Engineer: The target is a DUF2787 domain-containing protein from Vibrionaceae: MDKPTTKNSLNFKSNQFPISEKLYLSIENAVNQTTPKELPNALTINFRDTTYSAENGGFHPVEIMICRDSDNLWEISYITDFAYSGGPYPELGIELDFNFKHNTFQQMSLATTLLNTRDVIEFYQIWENNFLSYIAIGAFDQVKVSM

The starting binder is a nanobody, numbered sequentially: EVQLVESGGGVVQPGGSLRLSCAASGFTSSNDVYYWYRQAAGIERELIASILRGDRTHYVDSVKGRFTISRDNSENTMYLQMNSLRAEDTGLYYCAKLPRSLIGSPGLNLLDLLVWGQGTLVTVSS

Folding the sequences together gives this model.
């Protein structure tokens, strides 16, 4: 039975960095899985494969933070991907961090660099395409929106 | 080395059914992700169905309710049951596998990570 539901429509600011329309739609869909009520000015969306472990591998968790301004326009503050470290006591930690607020990129254990460079943009586009593909197959069995 | 071999394609009338098989040889794991893709002439391959750990399944909207992906661990074989076939379902059907150890490899395109079969042709014609 397909009942129409009230959806939160998120108007995103233009961004020179090539974040795809599909990514914005994925964020909107995740937000609309919550009760459609007044939203706070900042949200985090966490995509998780609850079967991911150091022993078994799996889909890496992703966290996206969005915020809106006084004109009700949203923007992405950061996209962070997490992975278990190697070694005898693996811990879940930041693997990739695309920080749009500060225009920085960090890959685990490497020095922070500028986000808006050709190499980082190309790397992001591969990462984004893979992330969207994983969403499409239902790889993340838990999607949480936190305030 | 893992090899995937599809079978079960053929010619069928609209409204008909087919069952495709994908036999895996070499090392396999129930934790691997298996896919069915299809490719119509002149179009890029499109994902249609997947099966994940715990036999969780996903389908694109165009096949949802008509196609069912499944697997038989004792035979190392994945299946695609296709019912209520339509002309637009015509194409080359590929099975593919994402080994669990490669999931989340940064900087590598998903399609380059997959192990592909050679395809089986499905023709739906009146």
């Amino acid at each position: 039975m397909d009942k129409p539901t009230t959806k939160n429509s998120l108007n995103f600011k233009s961004n020179q960095f090539p974040i795809s329309e599909k990514l914005y739609l994925s964020i909107e869909n995740a937000v609309n899985q919550t009760t459609p009520k007044e939203l706070p000015n900042a949200l985090t969306i966490n995509f998780r494969d609850t079967t991911y472990s150091a022993e078994n591998g799996g889909f890496h968790p992703v966290e996206i933070m969005i915020c809106r301004d006084s004109d009700n326009l949203w923007e992405i503050s950061y996209i962070t991907d997490f992975a278990y470290s190697g070694g005898p006591y693996p811990e879940l930690g930041i693997e990739l961090d695309f920080n749009f607020k500060h225009n920085t990129f960090q890959q685990m254990s490497l020095a922070t660099t500028l986000l808006n460079t050709r190499d980082v943009i190309e790397f992001y586009q591969i990462w984004e395409n893979n992330f969207l593909s994983y969403i499409a197959i239902g790889a993340f069995d838990q999607v949480k929106v936190s305030m | 080395e893992v090899q995937l071999v599809e079978s079960g394609g053929g010619v069928v009338q609209p409204g008909g059914s087919l069952r495709l098989s994908c036999a895996a040889s070499g090392f396999t794991s129930s934790n691997d992700v298996y896919y069915w893709y299809r490719q119509a002439a002149g179009i890029e391959r499109e994902l249609i169905a997947s099966i994940l750990r715990g036999d969780r399944t996903h389908y694109v909207d165009s096949v949802k309710g008509r196609f069912t992906i499944s697997r038989d661990n004792s035979e190392n074989t994945m299946y695609l049951q296709m019912n209520s076939l339509r002309a637009e379902d015509t194409g080359l059907y590929y099975c593919a596998k994402l080994p669990r150890s490669l999931i989340g490899s940064p900087g590598l395109n998903l399609l380059d990570l997959l192990v592909w079969g050679q395809g089986t042709l499905v023709t739906v014609s009146s």

How does it sit?

Analyst: All structures and effects here are computed predictions, not measurements. The binder's CDR1 sets Val33 on target Phe59 and Tyr35 on target Ile137. CDR2 covers target Thr51 and Ile137 through Ala139. In CDR3, Ile103 rests on target Gly58 and Phe59, while the backbones of Leu108 and Leu110 hydrogen-bond to target Asn130.

Engineer: Does the P106G variant hold the target more tightly?

Analyst: Seemingly not; its predicted grip loosens greatly. Binder Pro106 only grazes target Glu95, Leu96 and Phe123, and the variant has no reliable pose. Proline may stiffen CDR3 in a way flexible glycine cannot.

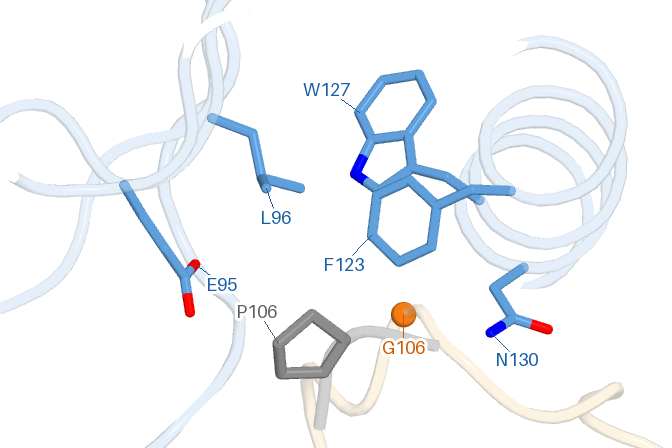
P106G, with the old side chain gray, the new orange, and target residues including Glu95, Leu96 and Phe123 blue. Dashes in these pictures mark polar contacts in a single prediction; the discussion ignores those that don't recur across predictions.

Engineer: Which ranks higher, P106L or the baseline?

Analyst: The baseline is predicted to bind more strongly. Leucine offers more hydrophobic surface, yet the variant cannot be placed confidently. Bulk apparently does not replace proline's ring.

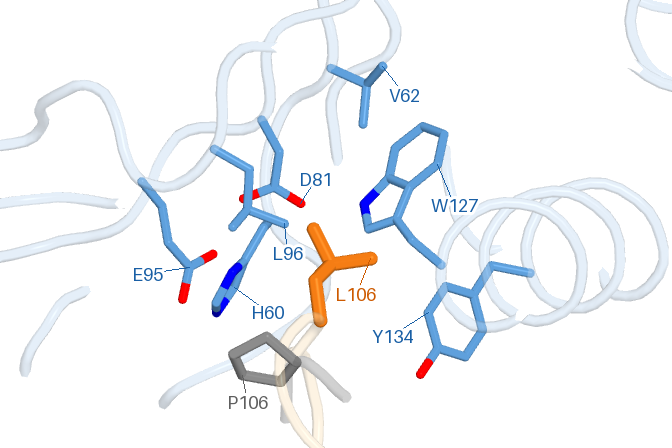
P106L laid onto the earlier pose, near target His60, Leu96 and Trp127.

Engineer: Is I103W/P106N/L108I worth pursuing?

Analyst: No, it is expected to bind worse. The original residues meet target Phe59, Phe123 and Asn130, respectively; where their replacements sit is uncertain. Losing proline may contribute, but the effects are inseparable.

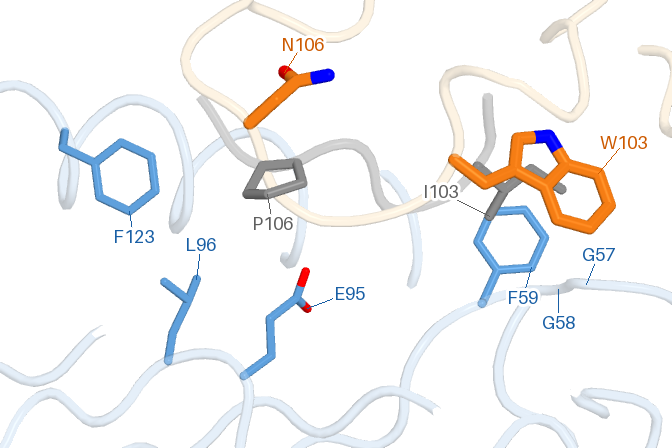
I103W and P106N, with target Gly58, Phe59 and Phe123.

Engineer: Does I103L raise, lower or preserve binding?

Analyst: It lowers predicted binding. No dependable pose emerges, but since leucine matches isoleucine in size, branching probably matters against target Gly58 and Phe59.

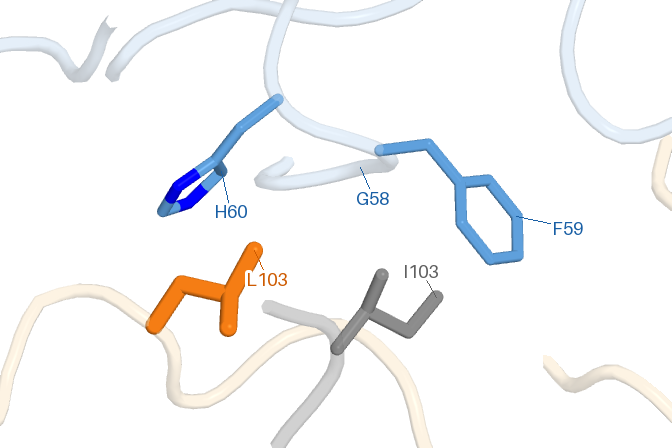
I103L laid onto the earlier pose, beside target Gly58, Phe59 and His60.

Engineer: Does H58T tighten the hold?

Analyst: Seemingly not; the modelled hold is far weaker. His58 in CDR2 lies against target Ile137 and Gly138. Threonine may be too short to cover them, though its placement is unresolved.

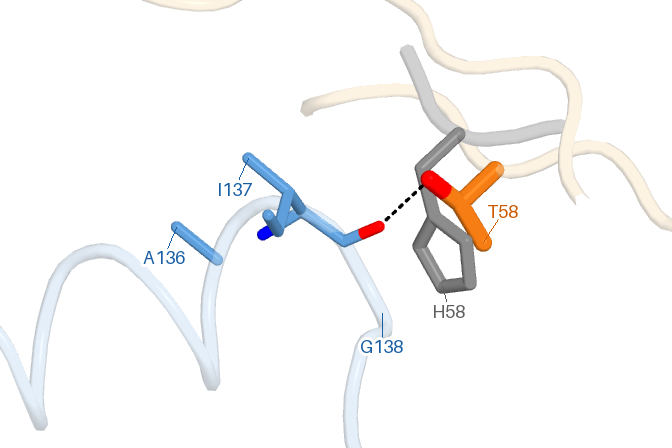
H58T, with target Ala136, Ile137 and Gly138.

Engineer: Rank I103F/G107I against the baseline.

Analyst: The baseline has stronger computed binding. Binder Gly107 skims target Phe123 and Ile126, whereas isoleucine settles on target Glu95 and Leu96. The pose shifts, and binder Phe103 only brushes target Gly58 and His60. CDR2 gains hydrogen bonds, but binder Val33, Leu52 and Leu110 lose contacts with target Phe59, Ala139 and Asn130, which may outweigh the gains.

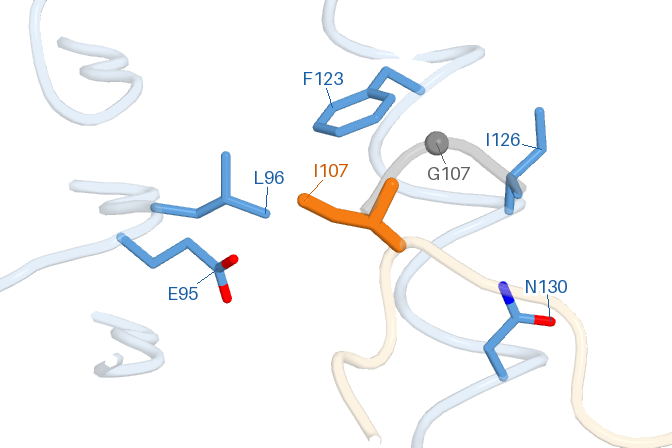
G107I, with target Glu95, Leu96, Phe123 and Ile126.

Engineer: Is L52V/G107V worth following up?

Analyst: No, predicted binding is far worse, with no trustworthy pose. Shortening binder Leu52 may cost its packing on target Ala139, or valine at 107 may strain the loop.

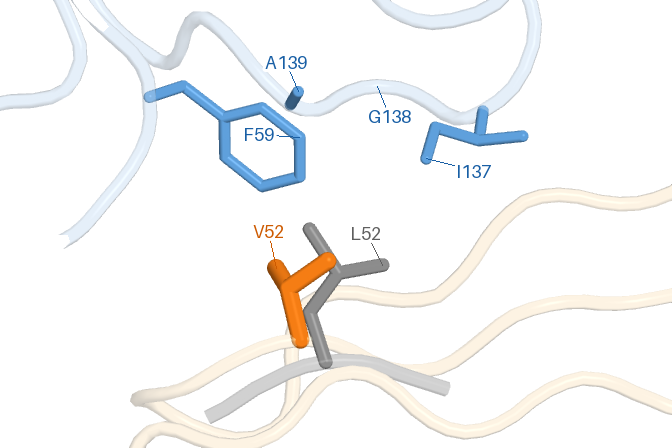
L52V, with target Phe59 and Ala139.

Engineer: What does V33F/P106K/L110T do to binding?

Analyst: It lowers it sharply in the prediction. It alters residues lying against target Phe59 and Tyr134 and again removes the proline. The new arrangement is uncertain, and no single mutation can be blamed.

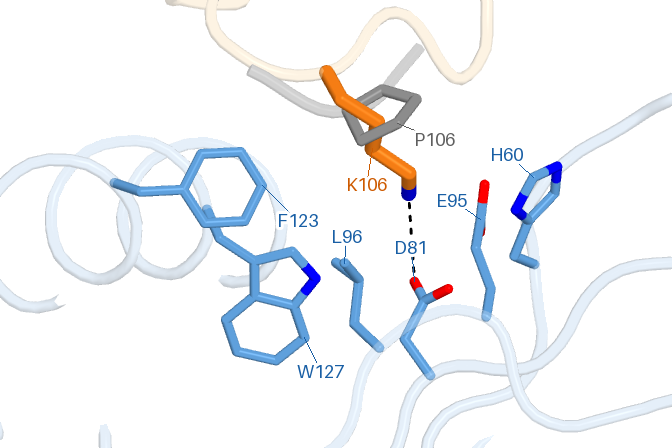
P106K, with target Glu95, Leu96 and Phe123.

Engineer: Does G104N/L110V grip more tightly?

Analyst: Seemingly yes; predicted binding is far stronger, making this the baseline. Binder Gly104 makes only glancing contact. Asparagine hydrogen-bonds to the backbones of target Gly58 and His60 and to the His60 side chain, while its own backbone bonds to target Tyr134. Its amide, both donor and acceptor, seems suited to this loop's exposed polar groups. Binder Val110 keeps leucine's backbone bond to target Asn130 and contact with Tyr134, and adds packing against Asn130. Either mutation could contribute.

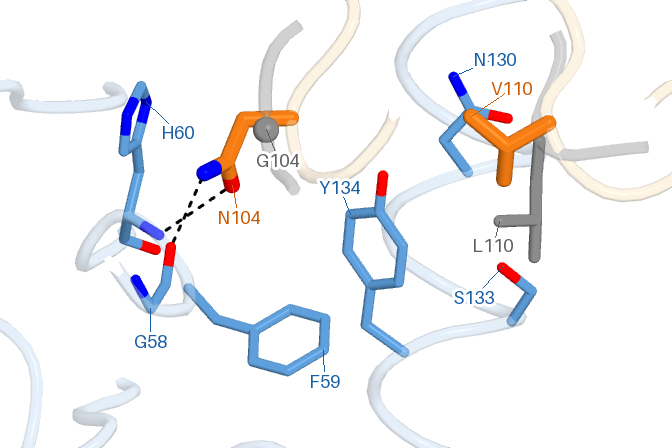
G104N and L110V, with target Gly58, His60, Asn130 and Tyr134.

Engineer: Which binds more strongly, S105R or this baseline?

Analyst: Neither; the predictions look equivalent. Binder Ser105's backbone bond to target Asn130 fades to a light touch with arginine. Gains and losses elsewhere may cancel.

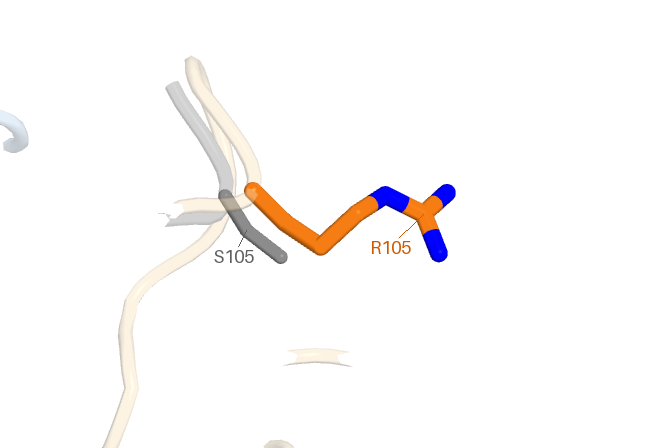
S105R, with no target residue close enough to draw.

Engineer: Is R56N worth pursuing?

Analyst: No, it is predicted to bind worse. Binder Arg56 forms salt bridges with target Asp49 and Asp141 and bonds to the target's Ala139 backbone. Short, neutral asparagine merely grazes target Gly138, suggesting that this acidic patch needs reach and positive charge.

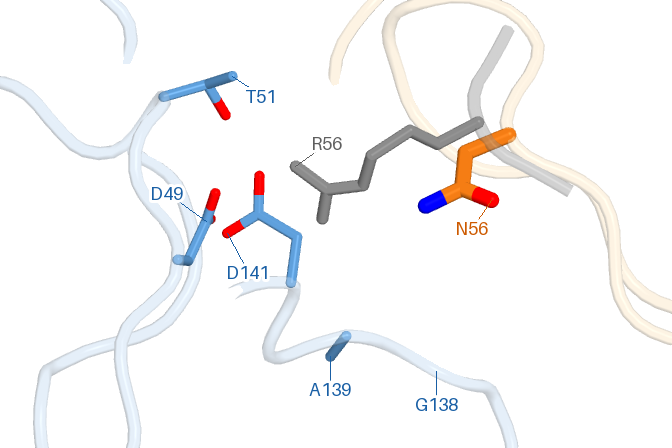
R56N, with target Asp49, Ala139 and Asp141.

Engineer: Does L111E raise, lower or preserve binding?

Analyst: It raises modelled binding and joins the baseline. Binder Leu111 leans on target Ser133, whereas glutamate hydrogen-bonds to target Asn129 and Ser133. An acceptor probably suits this polar stretch of helix better than a hydrocarbon.

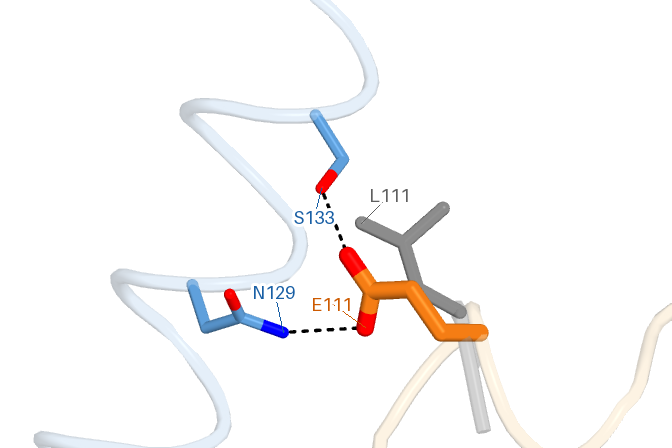
L111E, with target Asn129 and Ser133.

Engineer: Does N104P hold on more tightly?

Analyst: Seemingly not; the computed grip is much looser. Proline still rests against target His60, but asparagine's hydrogen bonds to target Gly58, His60 and Tyr134 vanish. Proline has neither a side-chain amide nor a backbone NH, which likely explains the loss.

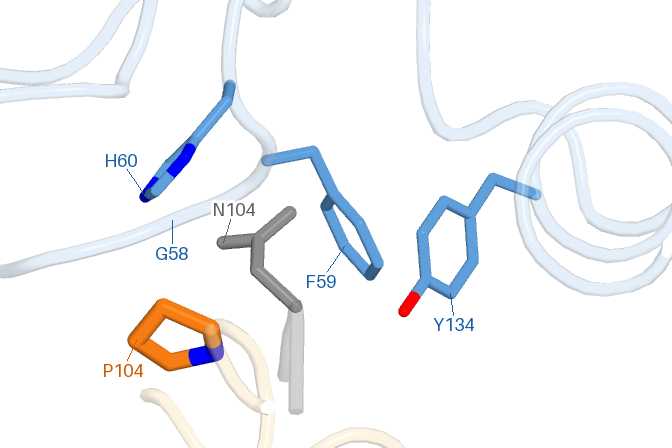
N104P, with target Gly58, His60 and Tyr134.

Engineer: How does S105R rank against the baseline carrying Glu111?

Analyst: Their predicted binding is about equal, so serine stays. Both residues only skim target Asn130 and Tyr134, and arginine's charge finds no partner.

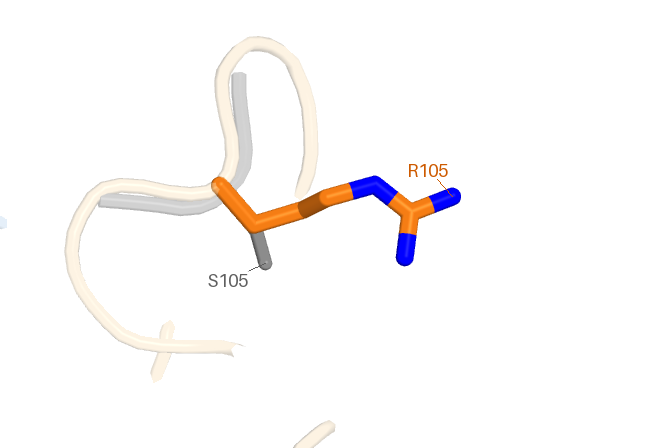
S105R, with no target residue within drawing range.

Engineer: Is R100A/L108I/N109L worth taking forward?

Analyst: Yes, it is expected to bind better and becomes the baseline. Binder Leu109 trades asparagine's hydrogen bond to target Asn129 for packing against it, while still covering target Ile126. Binder Ile108 retains the backbone bond to target Asn130. Binder Ala100 gives up arginine's bonds to the backbones of target Glu55 and Asn56. A better hydrophobic fit at 109 is plausible, but no variant isolates it.

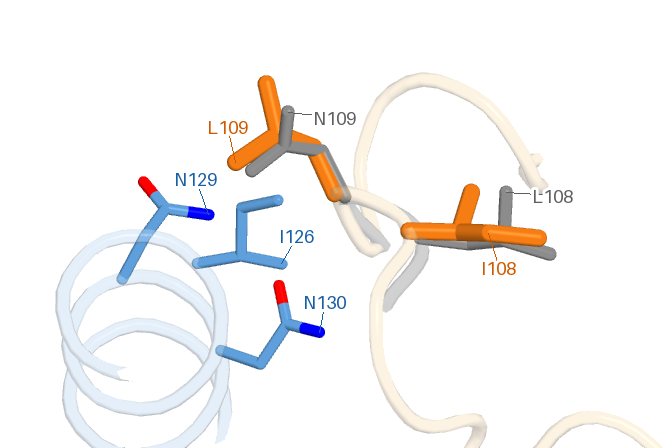
N109L and L108I, with target Ile126, Asn129 and Asn130.

Engineer: What does N104G/V110L do to binding?

Analyst: It lowers predicted binding. Restoring glycine removes the hydrogen bonds to target Gly58, His60 and Tyr134, and leucine loses valine's packing on target Asn130. The pair evidently still matters in this background.

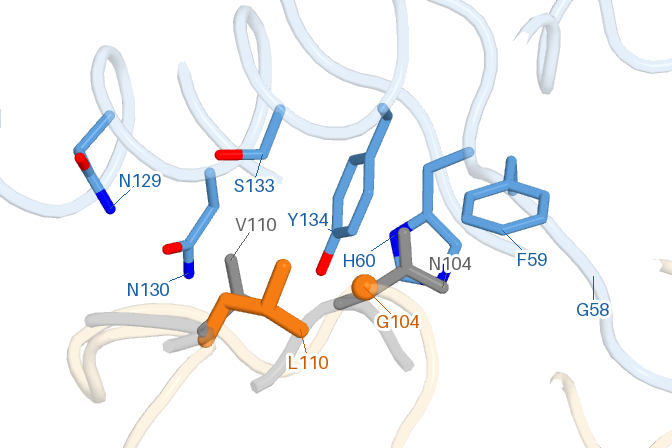
V110L and N104G, with target Gly58, His60, Asn130 and Tyr134.

Engineer: Which design is best overall?

Analyst: The one carrying R100A/G104N/L108I/N109L/L110V/L111E, predicted to bind far better than the start: EVQLVESGGGVVQPGGSLRLSCAASGFTSSNDVYYWYRQAAGIERELIASILRGDRTHYVDSVKGRFTISRDNSENTMYLQMNSLRAEDTGLYYCAKLPASLINSPGILVEDLLVWGQGTLVTVSS

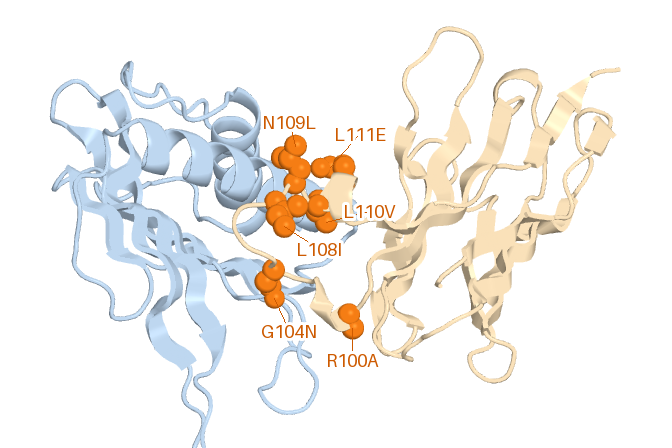
The whole final complex, target pale blue and binder pale orange, with side chains that differ from the start as orange spheres.

Engineer: What does this target want from a binder?

Analyst: The predictions favor asparagine at binder position 104, hydrogen-bonding to the target loop around His60. Along the target helix, they favor hydrophobic residues at binder 108 to 110, with backbone bonds to target Asn130, followed by glutamate at 111 for target Asn129 and Ser133. In CDR2, they favor Arg56 against the target's two aspartates and His58 over target Ile137. Binder Ile103 and Pro106 are best kept, while position 105 accepts serine or arginine.

They disfavor proline at binder 104 and the shorter side chains tried at 56 and 58. Replacing binder Val33, Leu52 or Gly107 also looks risky, although that evidence comes only from combined mutations.